The target is a DNA-binding transcriptional regulator from Rhizobium.

Target sequence: MAKRIKYKSDAFEAIHTSAKAMHKIGTIDKETMRSFDESCLVSPGVLDPEEIKALRESNHVSQPVFARYLNTSESTVQKWESGAKRPSGTALKLLSIVQKHGLQVLS

Starting minibinder sequence: NAAFIAALDREEDLMLGILDKAPSAKDRRQNKAQYREMARKIKAAAPELNADEMRWVVALFKLFRGALRRYVKRAIKEWLAAGGTDHDNNN

In silico complex, binder last:
């Protein structure tokens, strides 16, 4: 599978590479490997509530403005950032695009 | 940073000691090699890490330690359940 993997830095790549090898031979269980994925990888197209808030704040926009760019409601953005609702479908794709290219790509 | 390198060295000693308790010699060798290579790369990258990254790396090493303790406990249990006759574990 041609999967594009992005690491937070060289140090986190080293950690993740070794954790993955150890998981393959049974040393690291699935739950722990998921923790290494979350800690070491940039998460393409799947964002935790805190990451969605950080993405919005790094682009210097309010929740209503962010919602407008994503063609959704302010209430939906609030629910994403609190964890009450997860992004899906088109919203998830748009968040992935913003994460990769910046919010300005949607203007 | 001397404190960061000392923390990594301490975790390395603990991790290698935990792995020595695992019943499979092949798995001990493979896991030790993976850990040592990781530690070497992180030490080489240390000048480029900021303080937050150093704290995250140390936290992840502690996560490794917990995972290795669970693995060794499970591996010993499975080895005993199989009759303790693993082909690569005796003199």
């Amino acid at each position: 599978m041609a999967k594009r993997i992005k690491y937070k830095s060289d140090a986190f790549e080293a950690i993740h590479t070794s954790a993955k090898a150890m998981h393959k031979i049974g040393t690291i269980d699935k739950e722990t490997m998921r923790s290494f994925d979350e800690s070491c990888l940039v998460s393409p197209g799947v964002l935790d509530p805190e990451e969605i808030k950080a993405l919005r704040e790094s682009n210097h926009v309010s929740q209503p403005v962010f919602a407008r760019y994503l063609n959704t409601s302010e209430s939906t953005v609030q629910k994403w950032e609190s964890g009450a609702k997860r992004p899906s479908g088109t919203a998830l794709k748009l968040l992935s695009i913003v994460q990769k290219h910046g919010l300005q790509v949607l203007s | 940073n001397a404190a960061f390198i000392a923390a990594l060295d301490r975790e390395e000693d603990l991790m290698l000691g935990i792995l020595d308790k695992a019943p499979s010699a092949k798995d001990r060798r493979q896991n030790k090699a993976q850990y040592r290579e990781m530690a070497r790369k992180i030490k080489a990258a240390a000048p480029e890490l900021n303080a937050d990254e150093m704290r995250w790396v140390v936290a992840l090493f502690k996560l490794f330690r917990g995972a290795l303790r669970r693995y060794v406990k499970r591996a010993i249990k499975e080895w005993l359940a199989a009759g303790g006759t693993d082909h690569d574990n005796n003199n």

All structures and binding effects described here are computed predictions, and none has been measured.

## Design 1

With the starting minibinder as the template, what do Met38Trp, Phe61Val and Arg74Tyr do together?

They give a far poorer predicted binder, with no reliable placement on the target. In the template, Met38 rests against target Ile15 and Ser18, Phe61 also meets that isoleucine, and Arg74 only grazes target Gly26 and Thr27. Enlarging one neighbor of the isoleucine while shrinking another may spoil the fit, though no substitution can be singled out.

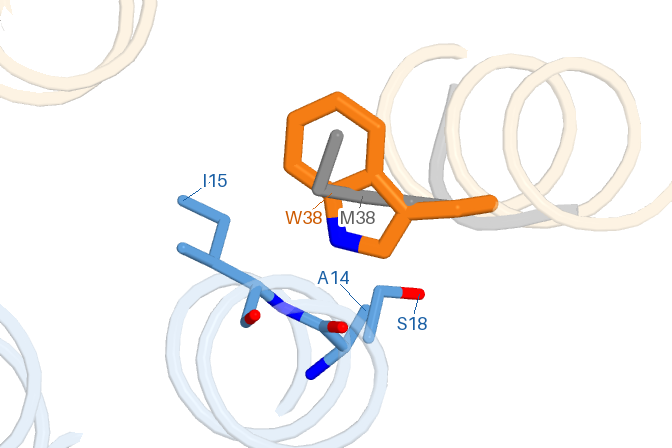
Met38Trp, overlaid on the template's pose near target Ala14, Ile15 and Ser18, with the old side chain gray, the new one orange and target residues blue. Only one of the repeated predictions is pictured each time, with dashes for its possible hydrogen bonds; the text follows the consensus of the predictions, so the two can differ.

## Design 2

How does Asp27Lys, in the binder's second helix, fare?

It is computed to be favorable, and this design becomes the template. Aspartate made no lasting contact, whereas lysine hydrogen-bonds to the backbone of target Ile25. Its length and terminal amine probably help by bringing a donor within reach of a backbone carbonyl.

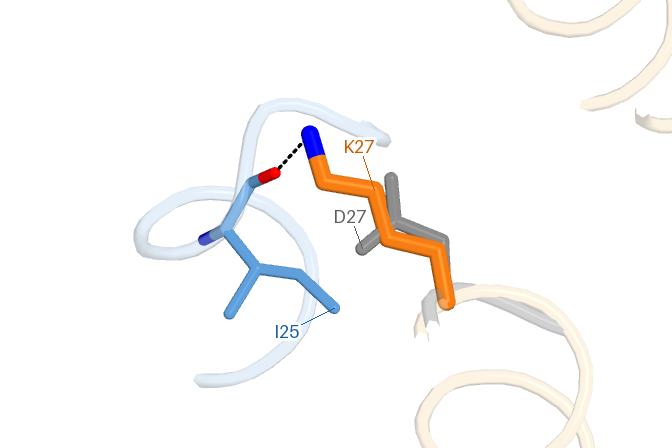
Asp27Lys beside target Ile25.

## Design 3

What follows from Val57Ile, Phe64Arg and Ala82Ser, all in the third helix?

The combination is computed to be strongly unfavorable and is dropped. No dependable complex emerges. In the template, Val57 touches target Phe12 and Ile15, Ala82 has no steady partner, and Phe64 sits among target Ile15, Ala19, Met22, Ile28 and Phe36. Putting a charge in that hydrophobic patch is a plausible cause, but its effect is not isolated.

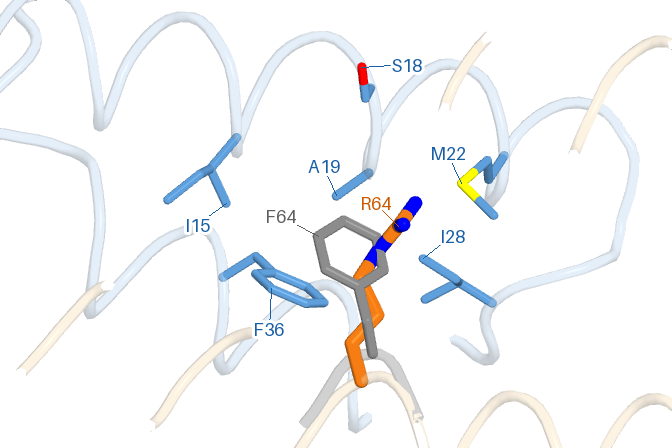
Phe64Arg, overlaid on the template's pose among target Ile15, Ala19, Met22, Ile28 and Phe36.

## Design 4

What does Phe64Val do alone?

It makes a poorer predicted binder, so phenylalanine stays. The variant's placement is uncertain, leaving its contacts unknown. Valine is nonpolar, but probably too short to span the patch from target Ile15 to Phe36, and its branching is less suited to a helix.

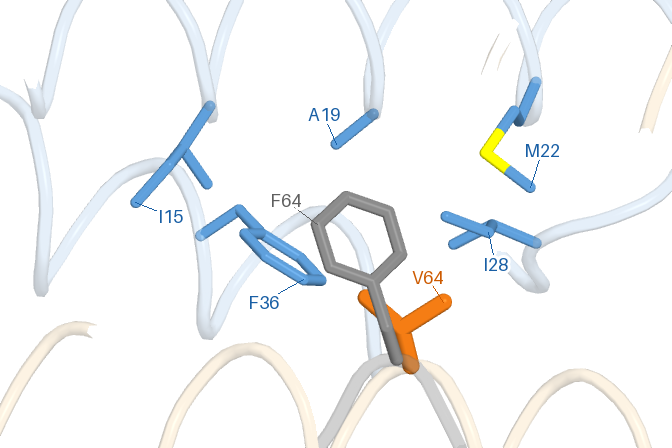
Phe64Val with target Ile15, Ala19, Met22, Ile28 and Phe36.

## Design 5

Does Leu49Trp, in the loop between the second and third helices, help or hurt?

It is computed to be unfavorable and is not kept. Either side chain touches only target Ala11. Elsewhere, binder Phe64 and Arg74 gain contacts, but Lys27 and Gln34 lose hydrogen bonds to target Ile25 and Ser18, respectively. The larger ring may shift the binder without finding a new partner itself.

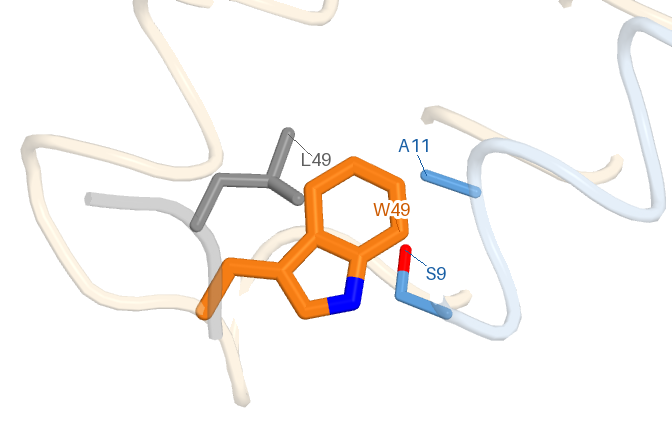
Leu49Trp near target Ser9 and Ala11.

## Design 6

How does the third helix respond to Phe61His, Leu63Pro and Leu68His?

The result is a much poorer predicted binder that cannot be placed reliably, and the template stands. Phe61 had covered target Ile15, Leu63 had met target Thr32 and Phe36, and Leu68 had brushed target Met22 and Thr27. Proline can break a helix and histidines add polarity, so any of the three could contribute.

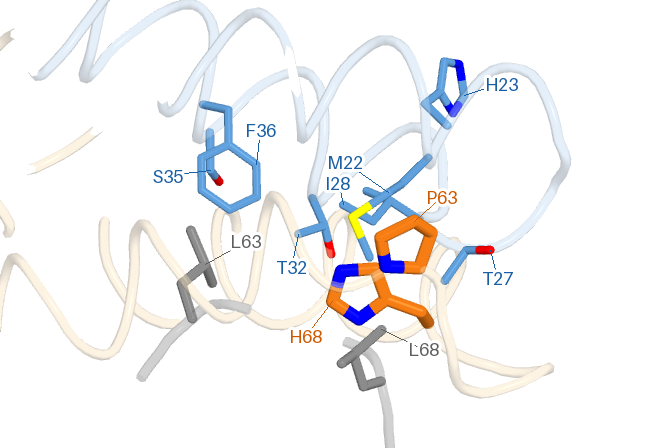
Leu63Pro and Leu68His, overlaid on the template's pose near target Met22, Thr27, Thr32 and Phe36.

## Design 7

What happens with Trp56Glu, early in the third helix?

This is a better predicted binder and becomes the template. Both residues lie against target Phe12, so the contacts alone do not explain the gain. Glutamate's negative charge may suit nearby target Lys8 while its methylene groups preserve some packing.

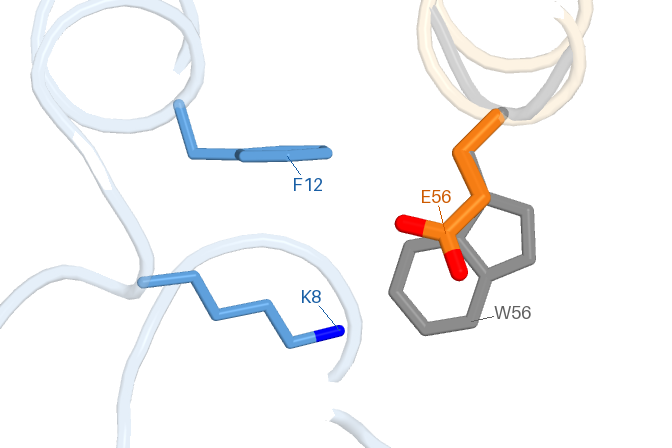
Trp56Glu near target Lys8 and Phe12, with the old binder overlaid on the new pose.

## Design 8

Farther along that helix, what is the effect of Tyr71Asn?

It is computed to be strongly unfavorable, and tyrosine stays. Asparagine still touches target Thr27 and adds hydrogen bonds to the backbone of target Gly26 and Thr27. Binder Ala67 and Leu68 also gain contacts, but Arg70 loses its salt bridge to target Asp29, Leu63 leaves target Thr32, and Gln34 loses a hydrogen bond to target Ser18. Accommodating the shorter side chain may cost more than its new bonds return.

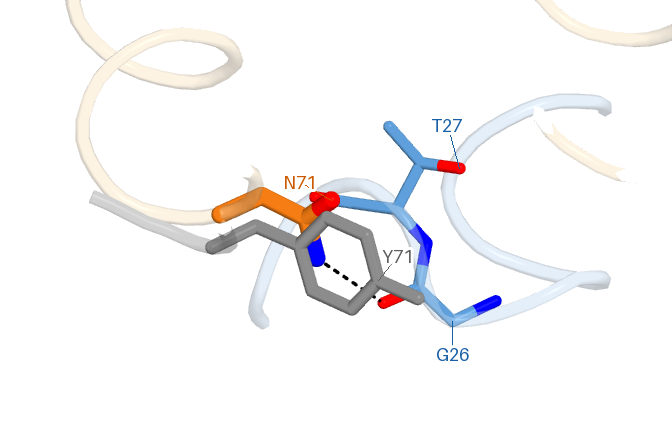
Tyr71Asn beside target Gly26 and Thr27.

## Design 9

What comes of combining Leu63Ala, Arg70Tyr and Tyr71Gln?

A far poorer predicted binder results and is set aside. Ala63 gives up leucine's packing against target Thr32 and Phe36, and Tyr70 loses arginine's bonds to target Asp29 and Thr32. Gln71 trades target Thr27 for packing with Ile28 and a hydrogen bond to Asp29. That apparently fails to offset the losses, although the individual effects cannot be separated.

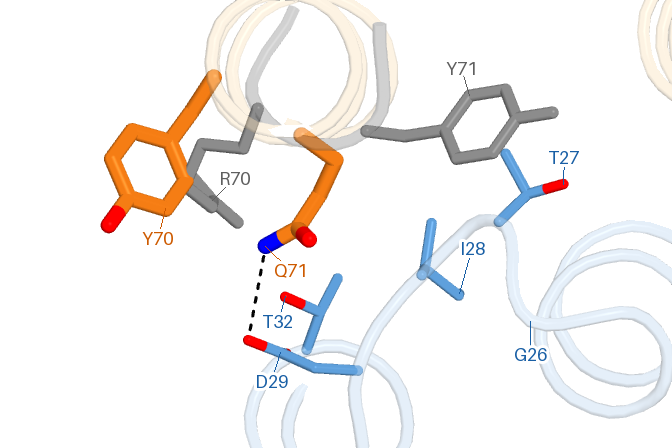
Tyr71Gln and Arg70Tyr near target Thr27, Ile28, Asp29 and Thr32.

## Design 10

In the second helix, how does Met38Lys compare with the template?

It is computed to be highly unfavorable, so methionine remains. Lysine reaches the same target residues, Ile15 and Ser18, but probably pays to bring a charge against a largely nonpolar surface. Losses also appear farther away, including binder Phe64's contact with target Ile28 and binder Arg70's salt bridge.

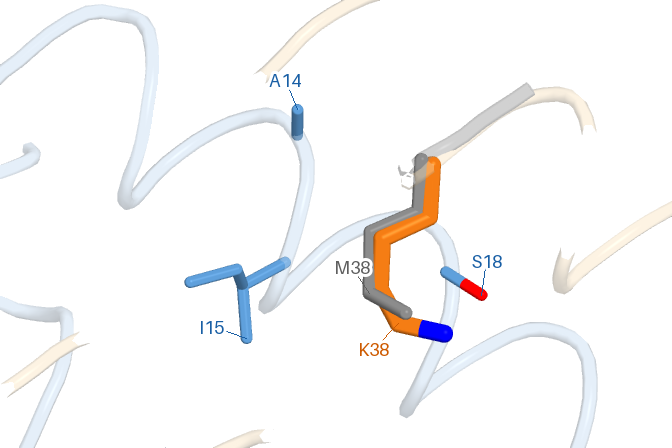
Met38Lys with target Ala14, Ile15 and Ser18.

## Design 11

What does Phe64Met do at the hydrophobic patch?

It yields a better predicted binder, which becomes the template. Methionine lets go of target Ile15 but keeps Ala19, Met22, Ile28 and Phe36, while binder Ala67 and Leu68 gain contacts with target Thr32 and Thr27, respectively. Longer than valine, uncharged unlike arginine and more flexible than phenylalanine, it may fit the patch more comfortably.

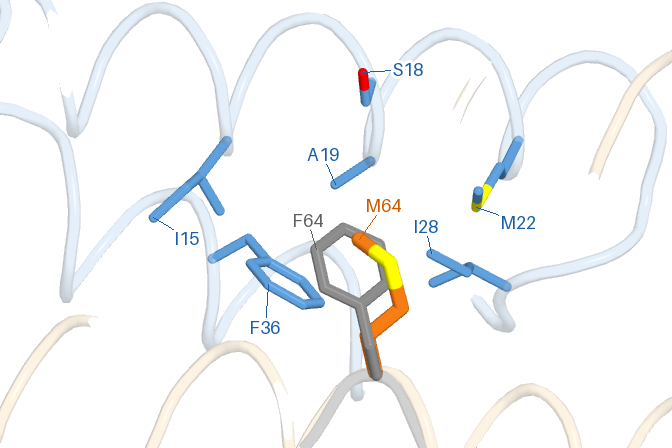
Phe64Met among target Ile15, Ala19, Met22, Ile28 and Phe36.

## Design 12

How do Gln34Leu, Tyr35Val and Ile42Val fare together in the second helix?

They are computed to be favorable, and all three enter the template. Leu34 loses glutamine's side-chain hydrogen bond to target Ser18 but keeps the backbone one, along with packing against target Ala21 and Met22. Val35 grazes target Met22 as tyrosine did, and Val42 retains target Ala11 and Ile15. Binder Lys27 and Ala45 gain packing while the third helix sheds some. The second helix may sit more snugly, but the credit belongs to the set.

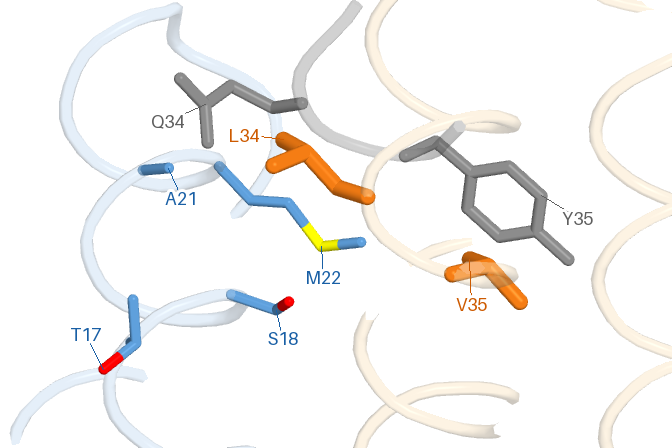
Gln34Leu and Tyr35Val near target Ser18, Ala21 and Met22.

## Design 13

What does the extra carbon of Val35Ile do?

It is computed to be roughly neutral, so valine stays. Isoleucine turns a glancing touch with target Met22 into packing, and binder Leu63 regains target Thr32. These added contacts bring no clear predicted benefit.

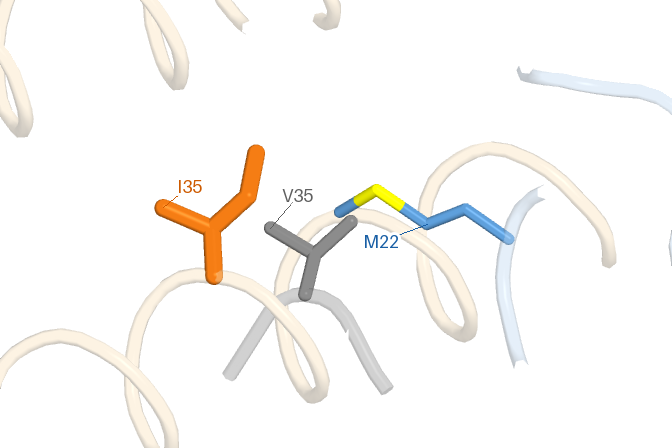
Val35Ile beside target Met22.

## Design 14

What is the effect of Asn89His, near the binder's C-terminus?

Predicted binding is about the same, and the template is retained. Neither residue holds a contact with the target from this loop, which probably explains the indifference.

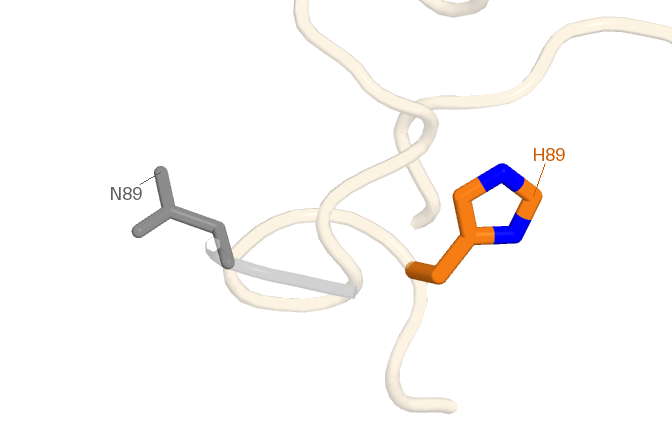
Asn89His, with the old binder overlaid on the new pose and no target residue close enough to draw.

## Design 15

Back in the second helix, how does Asn31Leu fare?

It gives a comparable predicted binder and is not adopted. Asparagine touches and hydrogen-bonds to target Thr27, whereas leucine lies against target Met22, Ile25 and Thr27. The wider packing may just balance the loss of that bond and of binder Gln30's contact with target Ile25.

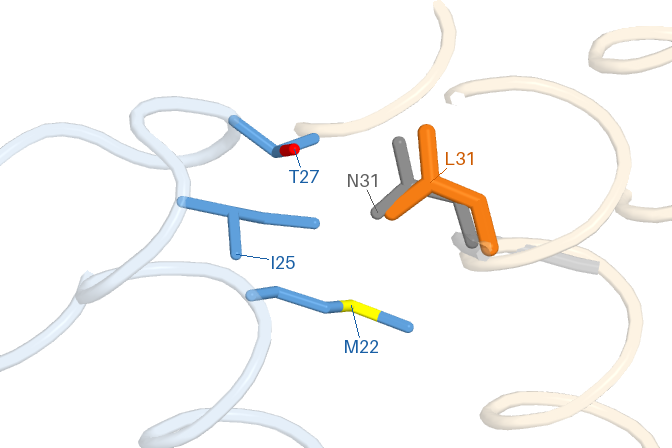
Asn31Leu with target Met22, Ile25 and Thr27.

## Design 16

What happens when Leu34Tyr, Glu56Tyr and Leu60Phe add three aromatic rings?

The set is computed to be strongly unfavorable and is not kept. Tyr34 preserves leucine's contacts. Tyr56 still meets target Phe12 but forfeits the salt bridge that glutamate makes to target Lys8 in this template, instead reaching target Lys93, Leu94, Ile97 and the Ser39 backbone. Phe60 keeps target Phe12, Ile15, Phe36 and Ser39 and adds Cys40 and Ile97. The lost charge pair or crowding may outweigh the broader contact, but the cause is unresolved.

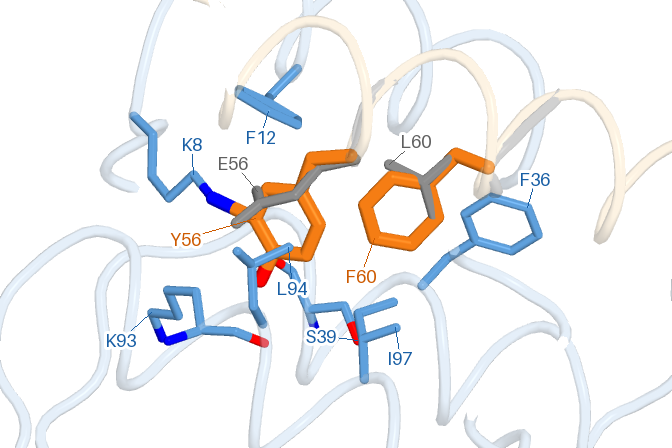
Leu60Phe and Glu56Tyr near target Lys8, Phe12, Phe36, Ser39 and Ile97, with the old binder overlaid on the new pose.

## What the predictions favor

Design 12 is the best overall and a far better predicted binder than the start. It carries Asp27Lys, Gln34Leu, Tyr35Val, Ile42Val, Trp56Glu and Phe64Met, and its interface is modelled with confidence.

Final sequence: NAAFIAALDREEDLMLGILDKAPSAKKRRQNKALVREMARKVKAAAPELNADEMREVVALFKLMRGALRRYVKRAIKEWLAAGGTDHDNNN

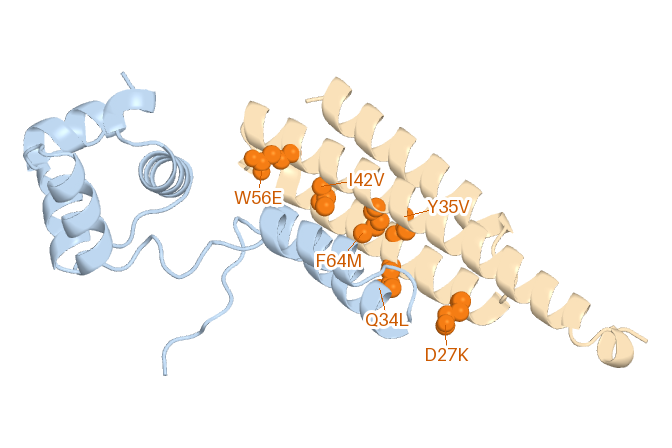
The final complex, with the target pale blue, the binder pale orange and side chains that differ from the start as orange spheres.

The predictions favor two helices presenting a nonpolar face to target Ala11, Phe12, Ile15, Met22 and Phe36. Binder Leu34, Met38 and Val42 supply one side, and Val57, Leu60, Phe61, Leu63 and Met64 the other. Long, flexible, uncharged methionine does best among the residues tried at 38 and 64.

Around this core, they favor a lysine at binder position 27 to reach the backbone of target Ile25, a glutamate at 56 near target Lys8, and a tyrosine at 71 against target Thr27. Binder Arg70 adds a hydrogen bond to target Thr32, while positions 31, 35 and 89 tolerate the single substitutions tried.

The predictions argue against lysine at 38, valine at 64, tryptophan at 49 and asparagine at 71. Evidence from combined substitutions also cautions against proline in the third helix, polar residues in the core and several added aromatic rings at once, even when those rings touch more of the target.